Designing a minibinder against a MarR family regulator

Our target is a DNA-binding transcriptional regulator of the MarR family, from Alphaproteobacteria.

Here is the target's sequence: MARIRAVDRRLFLLIEIAARRLNRDADARLKAEAGVTSAQAAVLFLLARRGERRMGEIGDTLSLNPPAVTGLVSRMEALGLVRKTASKTDGRSAVVSLTEKGRALGDAADISLRGLNTELETRLGEDDSDTLHRVLTRLATEA

And here is the starting binder: MTEEEYREALRSASRDYQRRYEEVEASGLGGEEARRRKEEIFDDLFMSMLAINAEYNQSQRAAQ

Predicted structure:
């Protein structure tokens, strides 16, 4: 367990520190096992689970501003993970869909993150994992 | 992405999640349909958190 400074024992700081460390672990695993960033994986998951999307819809779902979405999608198109096509209805909106490569790497990313979660749950043990799931879900859904 | 932008993005995603969750609760839907909608809303939050954290971490590495 990473060392926490004695003065910062407040729960929200501990949660933030733990989340940052776990997110770095996820980033590293996605890069090593699927060759994608976590942001790229998020787009791949979205498109795989919800189908093709307009640029604005990707931004809305992922809570990213338009410049961030445009940059992310353009990088992914350059890597052959997605393709942009003009909307036949609007002509100005880009519709983003998965390529065969994007679908394959999205599947690999999904497997990697499930593995990471299993390892985390094993490290914590069932009782602690169940409690954490319940408490964190409550914090995320209640005022 | 600055630290301020990062924190705002996280707050925005959380508020959107909570609003949509409450809309399902108020809708009168029950059972399986309510559960499916809540799972979809949570899945959207998962994907947004993954994207937000990745963009912030990338900007921090570039700054080093």
């Amino acid at each position: 367990m990473a060392r926490i400074r004695a003065v910062d024992r407040r729960l929200f700081l501990l949660i933030e520190i733990a989340a940052r460390r776990l997110n770095r672990d996820a980033d590293a695993r996605l890069k090593a096992e699927a060759g994608v960033t976590s942001a790229q994986a998020a787009v791949l998951f979205l498109l795989a689970r919800r189908g093709e999307r307009r640029m604005g819809e990707i931004g809305d779902t992922l809570s990213l501003n338009p410049p961030a979405v445009t940059g992310l999608v353009s990088r992914m198109e350059a890597l052959g993970l997605v393709r942009k096509t003009a909307s036949k209805t609007d002509g100005r909106s880009a519709v983003v869909s998965l390529t065969e490569k994007g679908r394959a790497l999205g599947d690999a990313a999904d497997i990697s993150l499930r593995g990471l979660n299993t390892e985390l749950e094993t490290r914590l043990g069932e009782d602690d994992s169940d409690t954490l799931h319940r408490v964190l879900t409550r914090l995320a859904t209640e005022a | 992405m600055t630290e301020e932008e990062y924190r705002e993005a996280l707050r925005s995603a959380s508020r959107d999640y909570q609003r949509r969750y409450e809309e399902v609760e108020a809708s009168g839907l029950g059972g399986e349909e309510a559960r499916r909608r809540k799972e979809e809303i949570f899945d959207d939050l998962f994907m947004s958190m993954l994207a937000i954290n990745a963009e912030y971490n990338q900007s921090q590495r570039a700054a080093q």

All the structures and binding effects we discuss are computed, not measured, and may be mistaken.

In the first trial, the binder takes p.Ser48Pro and p.Asn53Gln in its second helix, and it is predicted to bind worse than the starting design, our baseline. Pro48 rests against the target's Leu62 as serine does, and position 53 still only grazes the target's Asn23. Further along the helix, however, the binder's Glu40 loses its hold on the target's Arg50. Proline lacks a backbone amide hydrogen and may distort the helix, though its effect is not tested alone.

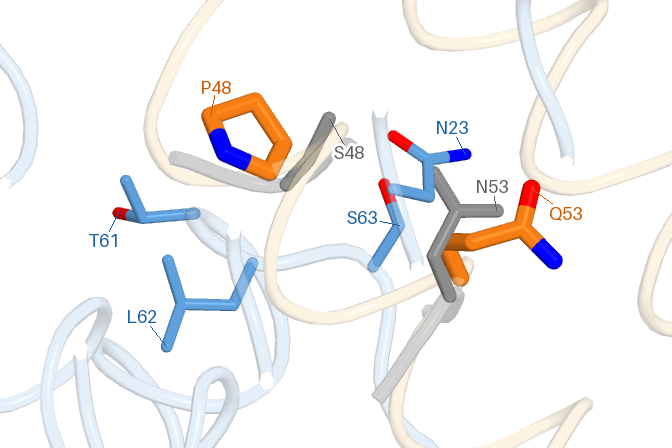
The p.Ser48Pro and p.Asn53Gln sites appear with old side chains in gray, new ones in orange, and target residues Asn23, Thr61, Leu62 and Ser63 in blue. Here and below, any dashes link polar atoms that lie close in one sampled model; some don't hold up in repeat predictions, and the text doesn't count them.

With p.Asp43Asn and p.Asn57Leu, computed binding goes down. In the baseline, Asp43 forms salt bridges with the target's Arg49 and Arg50, while Asn57 hydrogen-bonds to the target's Asp27. The variant cannot be placed reliably on the target, so we can only infer that removing the charge, the hydrogen bond or both is costly.

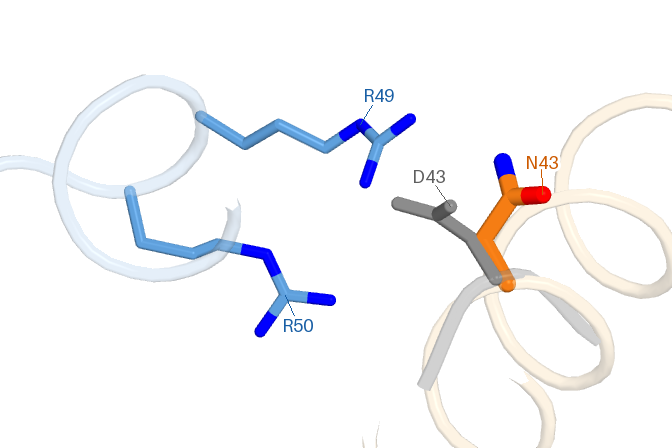
Here p.Asp43Asn appears beside the target's Arg49 and Arg50.

Next come p.Gln18Phe and p.Ser48Ile, and the design ranks worse. The binder's Gln18, in the first helix, brushes the end of the target chain around Thr141, and Ser48 lies against the target's Leu62. Both become larger and more hydrophobic, but without a trustworthy model of the complex, the cause stays open.

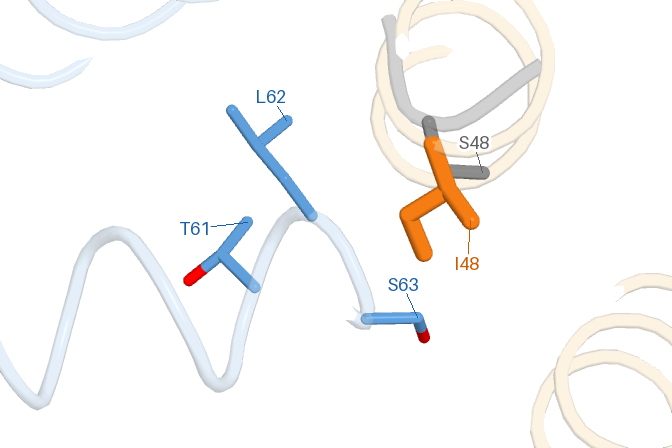
The p.Ser48Ile site is drawn with the target's Thr61, Leu62 and Ser63.

The fourth trial combines p.Glu40Val, p.Asp44Ile, p.Phe46Thr and p.Glu55Lys, and is predicted to weaken binding. In the baseline, Glu40 and Asp44 pair with the target's Arg50, Glu55 pairs with its Arg75, and Phe46 leans on its Phe45. No dependable arrangement emerges for the variant. Stripping away acids that face arginines is a plausible cause, as is losing the aromatic ring.

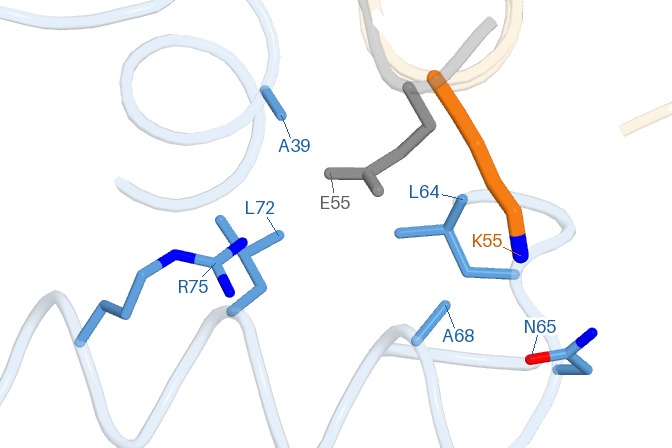
Around p.Glu55Lys we see target residues including Ala39, Leu64 and Arg75.

Now take p.Leu50Met and p.Asn53Ser, which leave computed binding about the same. The binder's Leu50 sits against the target's Ser38, Ala41, Ala42 and Phe45. The longer, more flexible methionine trades the alanines for the target's Leu113, while Ser53 stays at the fringe. The patch seems to accept either hydrophobic side chain, and the starting design remains our baseline.

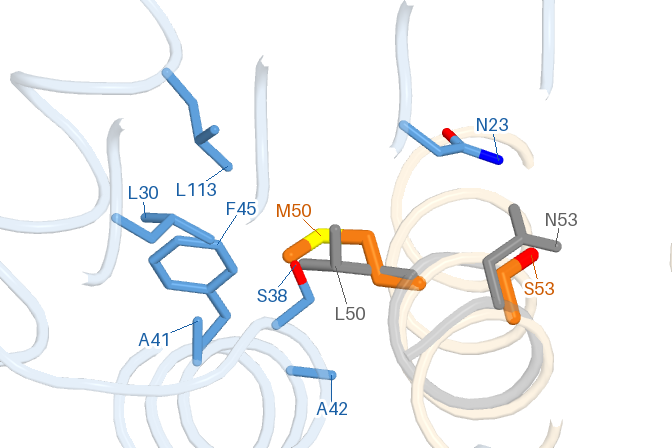
This view shows p.Leu50Met and p.Asn53Ser with target residues including Asn23, Ser38, Phe45 and Leu113.

The sixth trial brings p.Asp44Glu and p.Ile52Val, and the design is predicted to bind better. Glu44 keeps the salt bridge to the target's Arg50 and the contact with its Thr61, and lays its longer side chain against that arginine. Val52 settles on the target's Ser63, in a loop that isoleucine only skims. The binder's Met47 also reaches the target's Arg49. Closer packing at either site could explain the gain, and both substitutions enter the baseline.

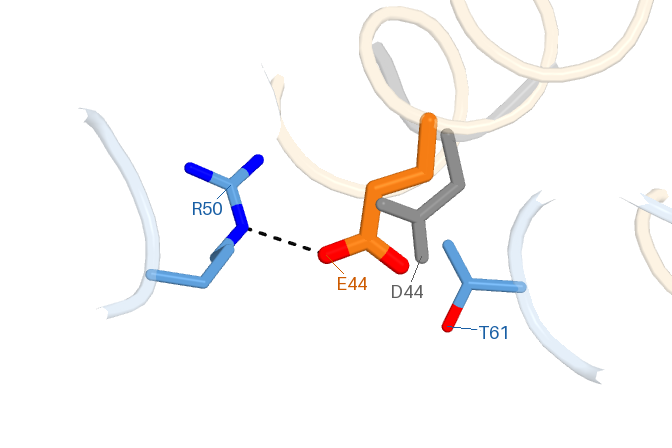
The target's Arg50 and Thr61 are shown next to p.Asp44Glu.

On that background, p.Glu40Asp, p.Leu50Arg, p.Val52Met and p.Arg61Leu together rank far worse. In the baseline, Glu40 holds the target's Arg50, Val52 meets its Ser63, and Arg61 has no lasting partner. The new complex is too uncertain to read. My main suspect is the binder's new Arg50, which would put a charge into the largely nonpolar patch by the target's Phae45.

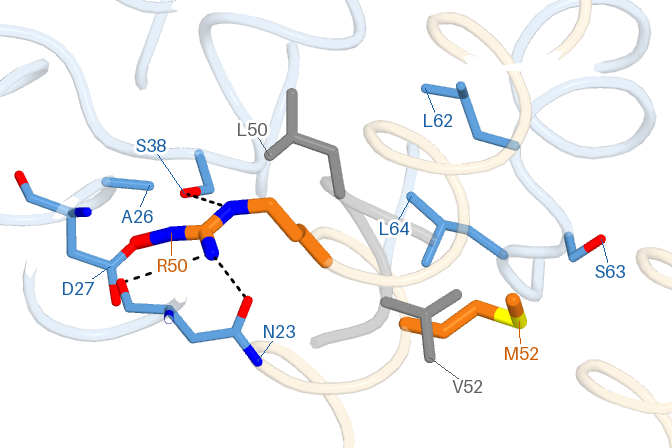
We see p.Leu50Arg and p.Val52Met with target residues including Asp27, Ser38 and Ser63.

With p.Leu50Met and p.Ala51Glu, predicted binding is essentially unchanged. The binder, however, sits differently. Position 50 leaves the target's Phe45 patch for its Thr61, and position 51 leaves the target's Leu62 and Leu64 to form a salt bridge with its Arg50. A similar rank can therefore hide a different interface, and this does not show that glutamate fits the original site. The baseline stays.

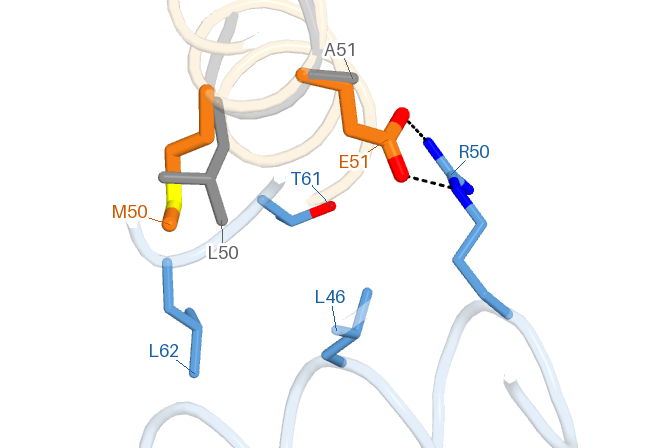
The old binder is overlaid on the new pose to show p.Leu50Met and p.Ala51Glu with the target's Leu46, Arg50, Thr61 and Leu62.

The ninth trial makes p.Glu44Asp, p.Leu50Met, p.Glu55Ile and p.Gln58Glu, and computed binding goes up. Asp44 retains the salt bridge to the target's Arg50, Met50 again reaches its Leu113, and Glu58 is peripheral. Ile55 gives up a salt bridge to the target's Arg75 but offers a wholly hydrophobic side chain to its Leu64. Since earlier trials with Met50 are neutral, Ile55 is an attractive explanation, although an unproven one. All four substitutions carry forward.

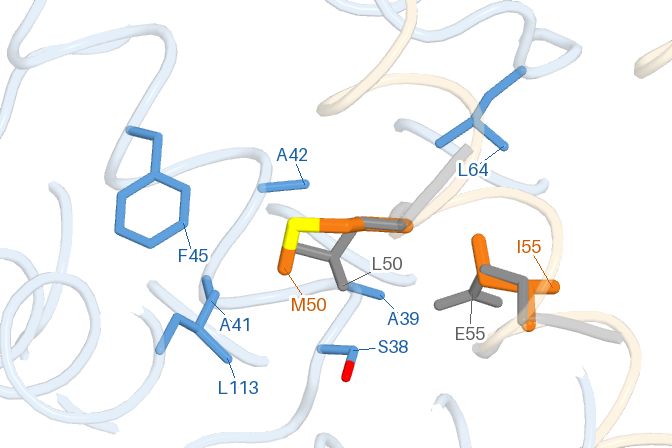
Here are p.Leu50Met and p.Glu55Ile among target residues including Ser38, Phe45, Leu64 and Leu113.

Then p.Glu40Trp and p.Ala51Phe are predicted to weaken binding greatly. Trp40 preserves the backbone hydrogen bond and packing with the target's Arg50, but loses the salt bridge. Phe51 keeps alanine's partners, the target's Leu62 and Leu64, and adds its Ala39, Ala42, Val43 and Leu72. Meanwhile the binder's Val52 comes off the target's Ser63. Touching more of the target is evidently not enough: the ring may wedge the surfaces apart, or the lost charge may dominate.

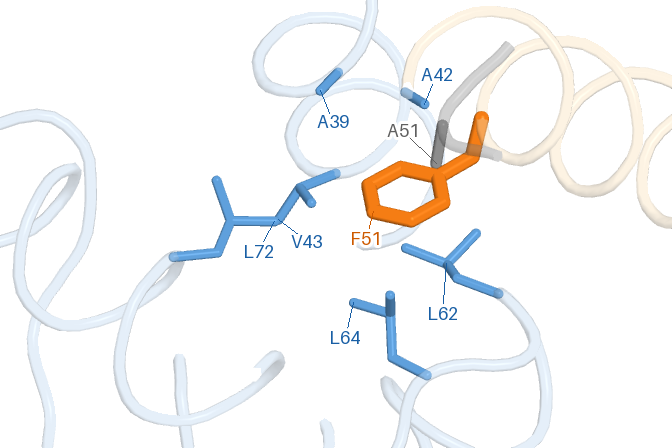
The p.Ala51Phe site is shown with the target's Ala39, Ala42, Val43, Leu62, Leu64 and Leu72.

The eleventh trial, p.Met47Leu with p.Asn57Arg, is predicted to strengthen binding. Leu47 covers the target's Phe45 and Leu46, as methionine does. Asn57 by now only brushes the target's Asp27, whereas arginine has the reach and charge to form a salt bridge there, and also lies against the target's Asn23. The binder's Met50 regains the target's Ala41 and Ala42, though its Phe46 leaves the target's Phe45. The new salt bridge and the repacking may both help, and this becomes the baseline.

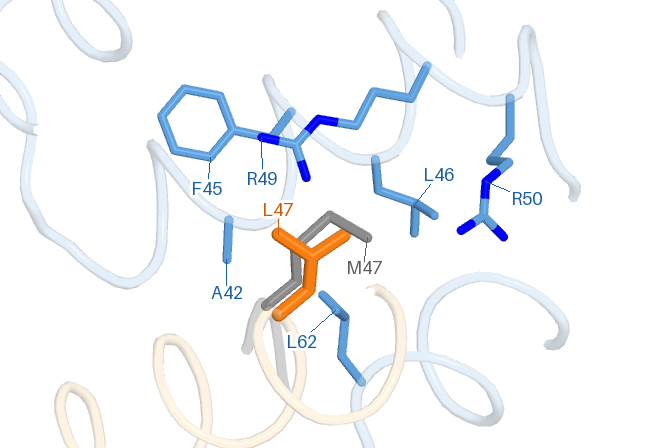
Target residues including Phe45, Leu46 and Leu62 surround p.Met47Leu.

In the binder's first helix, p.Ala9Asn and p.Ala13His send computed binding sharply down. Both alanines hardly reach the target's Ser63. Asn9 now hydrogen-bonds to its backbone, and His13 bonds to and presses on the same residue. Yet the binder's Val52 loses that serine, and Glu40 loses its backbone hydrogen bond with the target's Arg50. Perhaps the new bonds shift the binder unfavorably, but the contacts do not readily explain so large a drop.

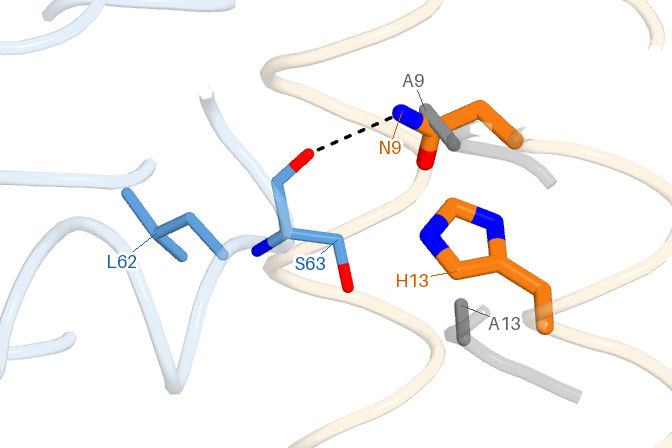
Both p.Ala9Asn and p.Ala13His appear with the target's Leu62 and Ser63.

Nearby, p.Arg11Gln and p.Ser12Thr give a design that ranks about the same. Binder position 11 has no persistent target contact either way, and Thr12 merely grazes the target's Ser63. That is consistent with positions outside the main interface, and neither substitution is kept.

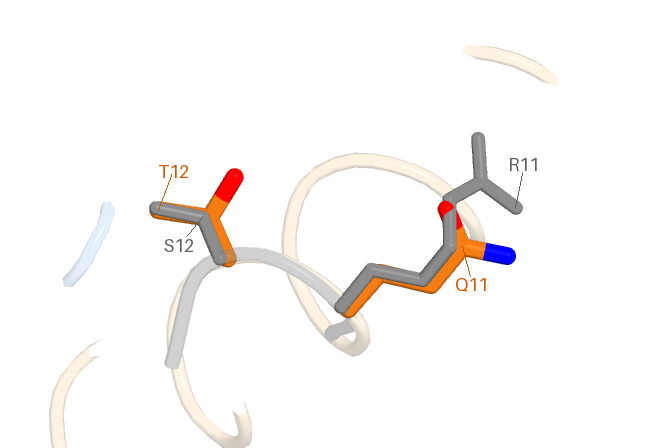
This view shows p.Arg11Gln and p.Ser12Thr, with no target residue near enough to draw.

The fourteenth trial introduces p.Glu5Tyr, p.Asp44Trp, p.Ala51Met and p.Ile55Trp, and the design is predicted to bind far worse. In the baseline, Glu5 is marginal, Asp44 pairs with the target's Arg50, and Ala51 and Ile55 share its Leu64. The variant has no credible placement. Every new side chain is larger and a salt-bridging acid is gone, so crowding and lost charge pairing are both reasonable guesses.

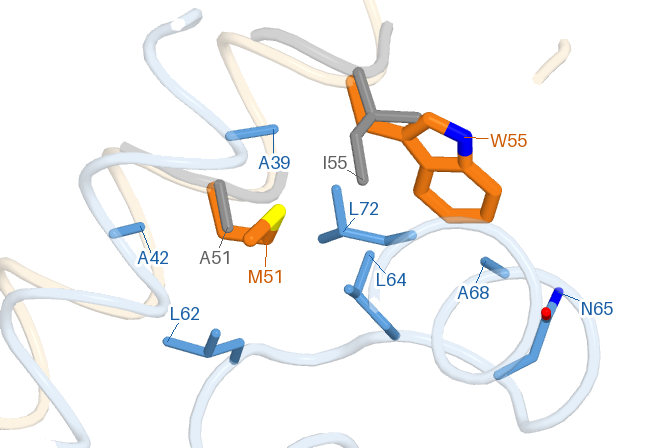
We see p.Ala51Met and p.Ile55Trp with target residues including Ala39, Leu62, Leu64 and Leu72.

With p.Ser48Ala, p.Val52Ile, p.Ala54Met and p.Arg61Ala, the design ranks worse. Ala48 still meets the target's Leu62, and position 61 stays free. Met54 adds the target's Thr37 to its contacts with Ser38 and Ala39, but Ile52 only skims the loop that valine rests on. The binder's Asp43 also loses its salt bridges to the target's Arg49 and Arg50, which may outweigh the added packing.

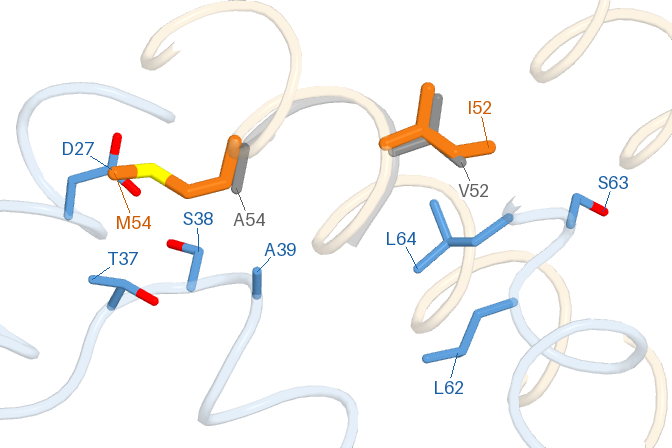
Here p.Ala54Met and p.Val52Ile are drawn with the target's Thr37 to Ala39 and Leu62 to Leu64.

The sixteenth trial makes p.Leu47Met, p.Met50Leu, p.Ile55Arg and p.Glu58Gln, and computed binding goes down steeply. Binder positions 47 and 50 return to their starting residues without changing partners, and position 58 remains peripheral. Arg55, however, abandons the target's Ala39 and Leu64 for its Ala68. Losing that hydrophobic contact, and placing a positive charge near the target's Arg75, is a likely explanation, though the reversions may contribute.

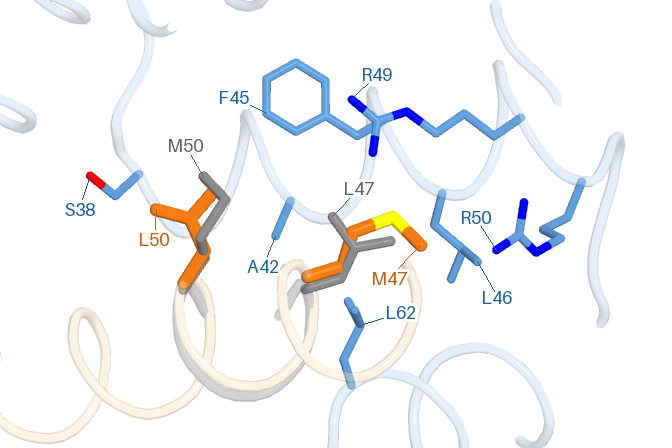
The p.Met50Leu and p.Leu47Met sites appear with target residues including Ser38, Ala42, Phe45 and Leu46.

The best design overall is therefore the one from the eleventh trial. It carries p.Met47Leu, p.Leu50Met, p.Ile52Val, p.Glu55Ile, p.Asn57Arg and p.Gln58Glu, with position 44 back at aspartate. It is predicted to bind far better than the start, and its interface is modelled with confidence.

Here is its sequence: MTEEEYREALRSASRDYQRRYEEVEASGLGGEEARRRKEEIFDDLFLSMMAVNAIYRESQRAAQ

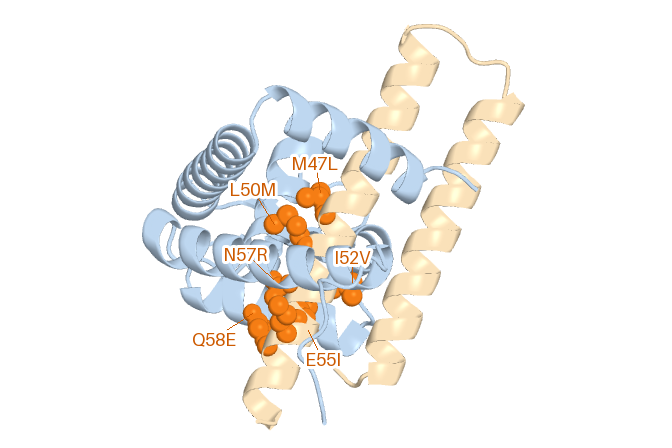
The whole final complex shows the target in pale blue, the binder in pale orange, and side chains that differ from the start as orange spheres.

So what does this target want? Because the substitutions come in groups, preferences at single positions remain inferences. The predictions favor a binder whose second helix carries the interface, beginning with acids at 40, 43 and 44 facing the target's Arg49 and Arg50. Either aspartate or glutamate serves at 44. In the middle, they favor leucine or methionine at 47 and 50, over the patch around the target's Phe45, with compact residues alongside: Ser48, Ala51, Val52 and Ala54. Further on, they favor isoleucine at 55 against the target's Ala39 and Leu64, and arginine at 57 reaching its Asp27.

The same predictions argue against removing the acids at 40, 43 and 44, putting proline at 48, or placing a positive charge at 50 or 55. They also disfavor bulky hydrophobic residues at 51 and 54, tryptophan at 55, and larger polar residues at 9 and 13, even where these add contacts with the target.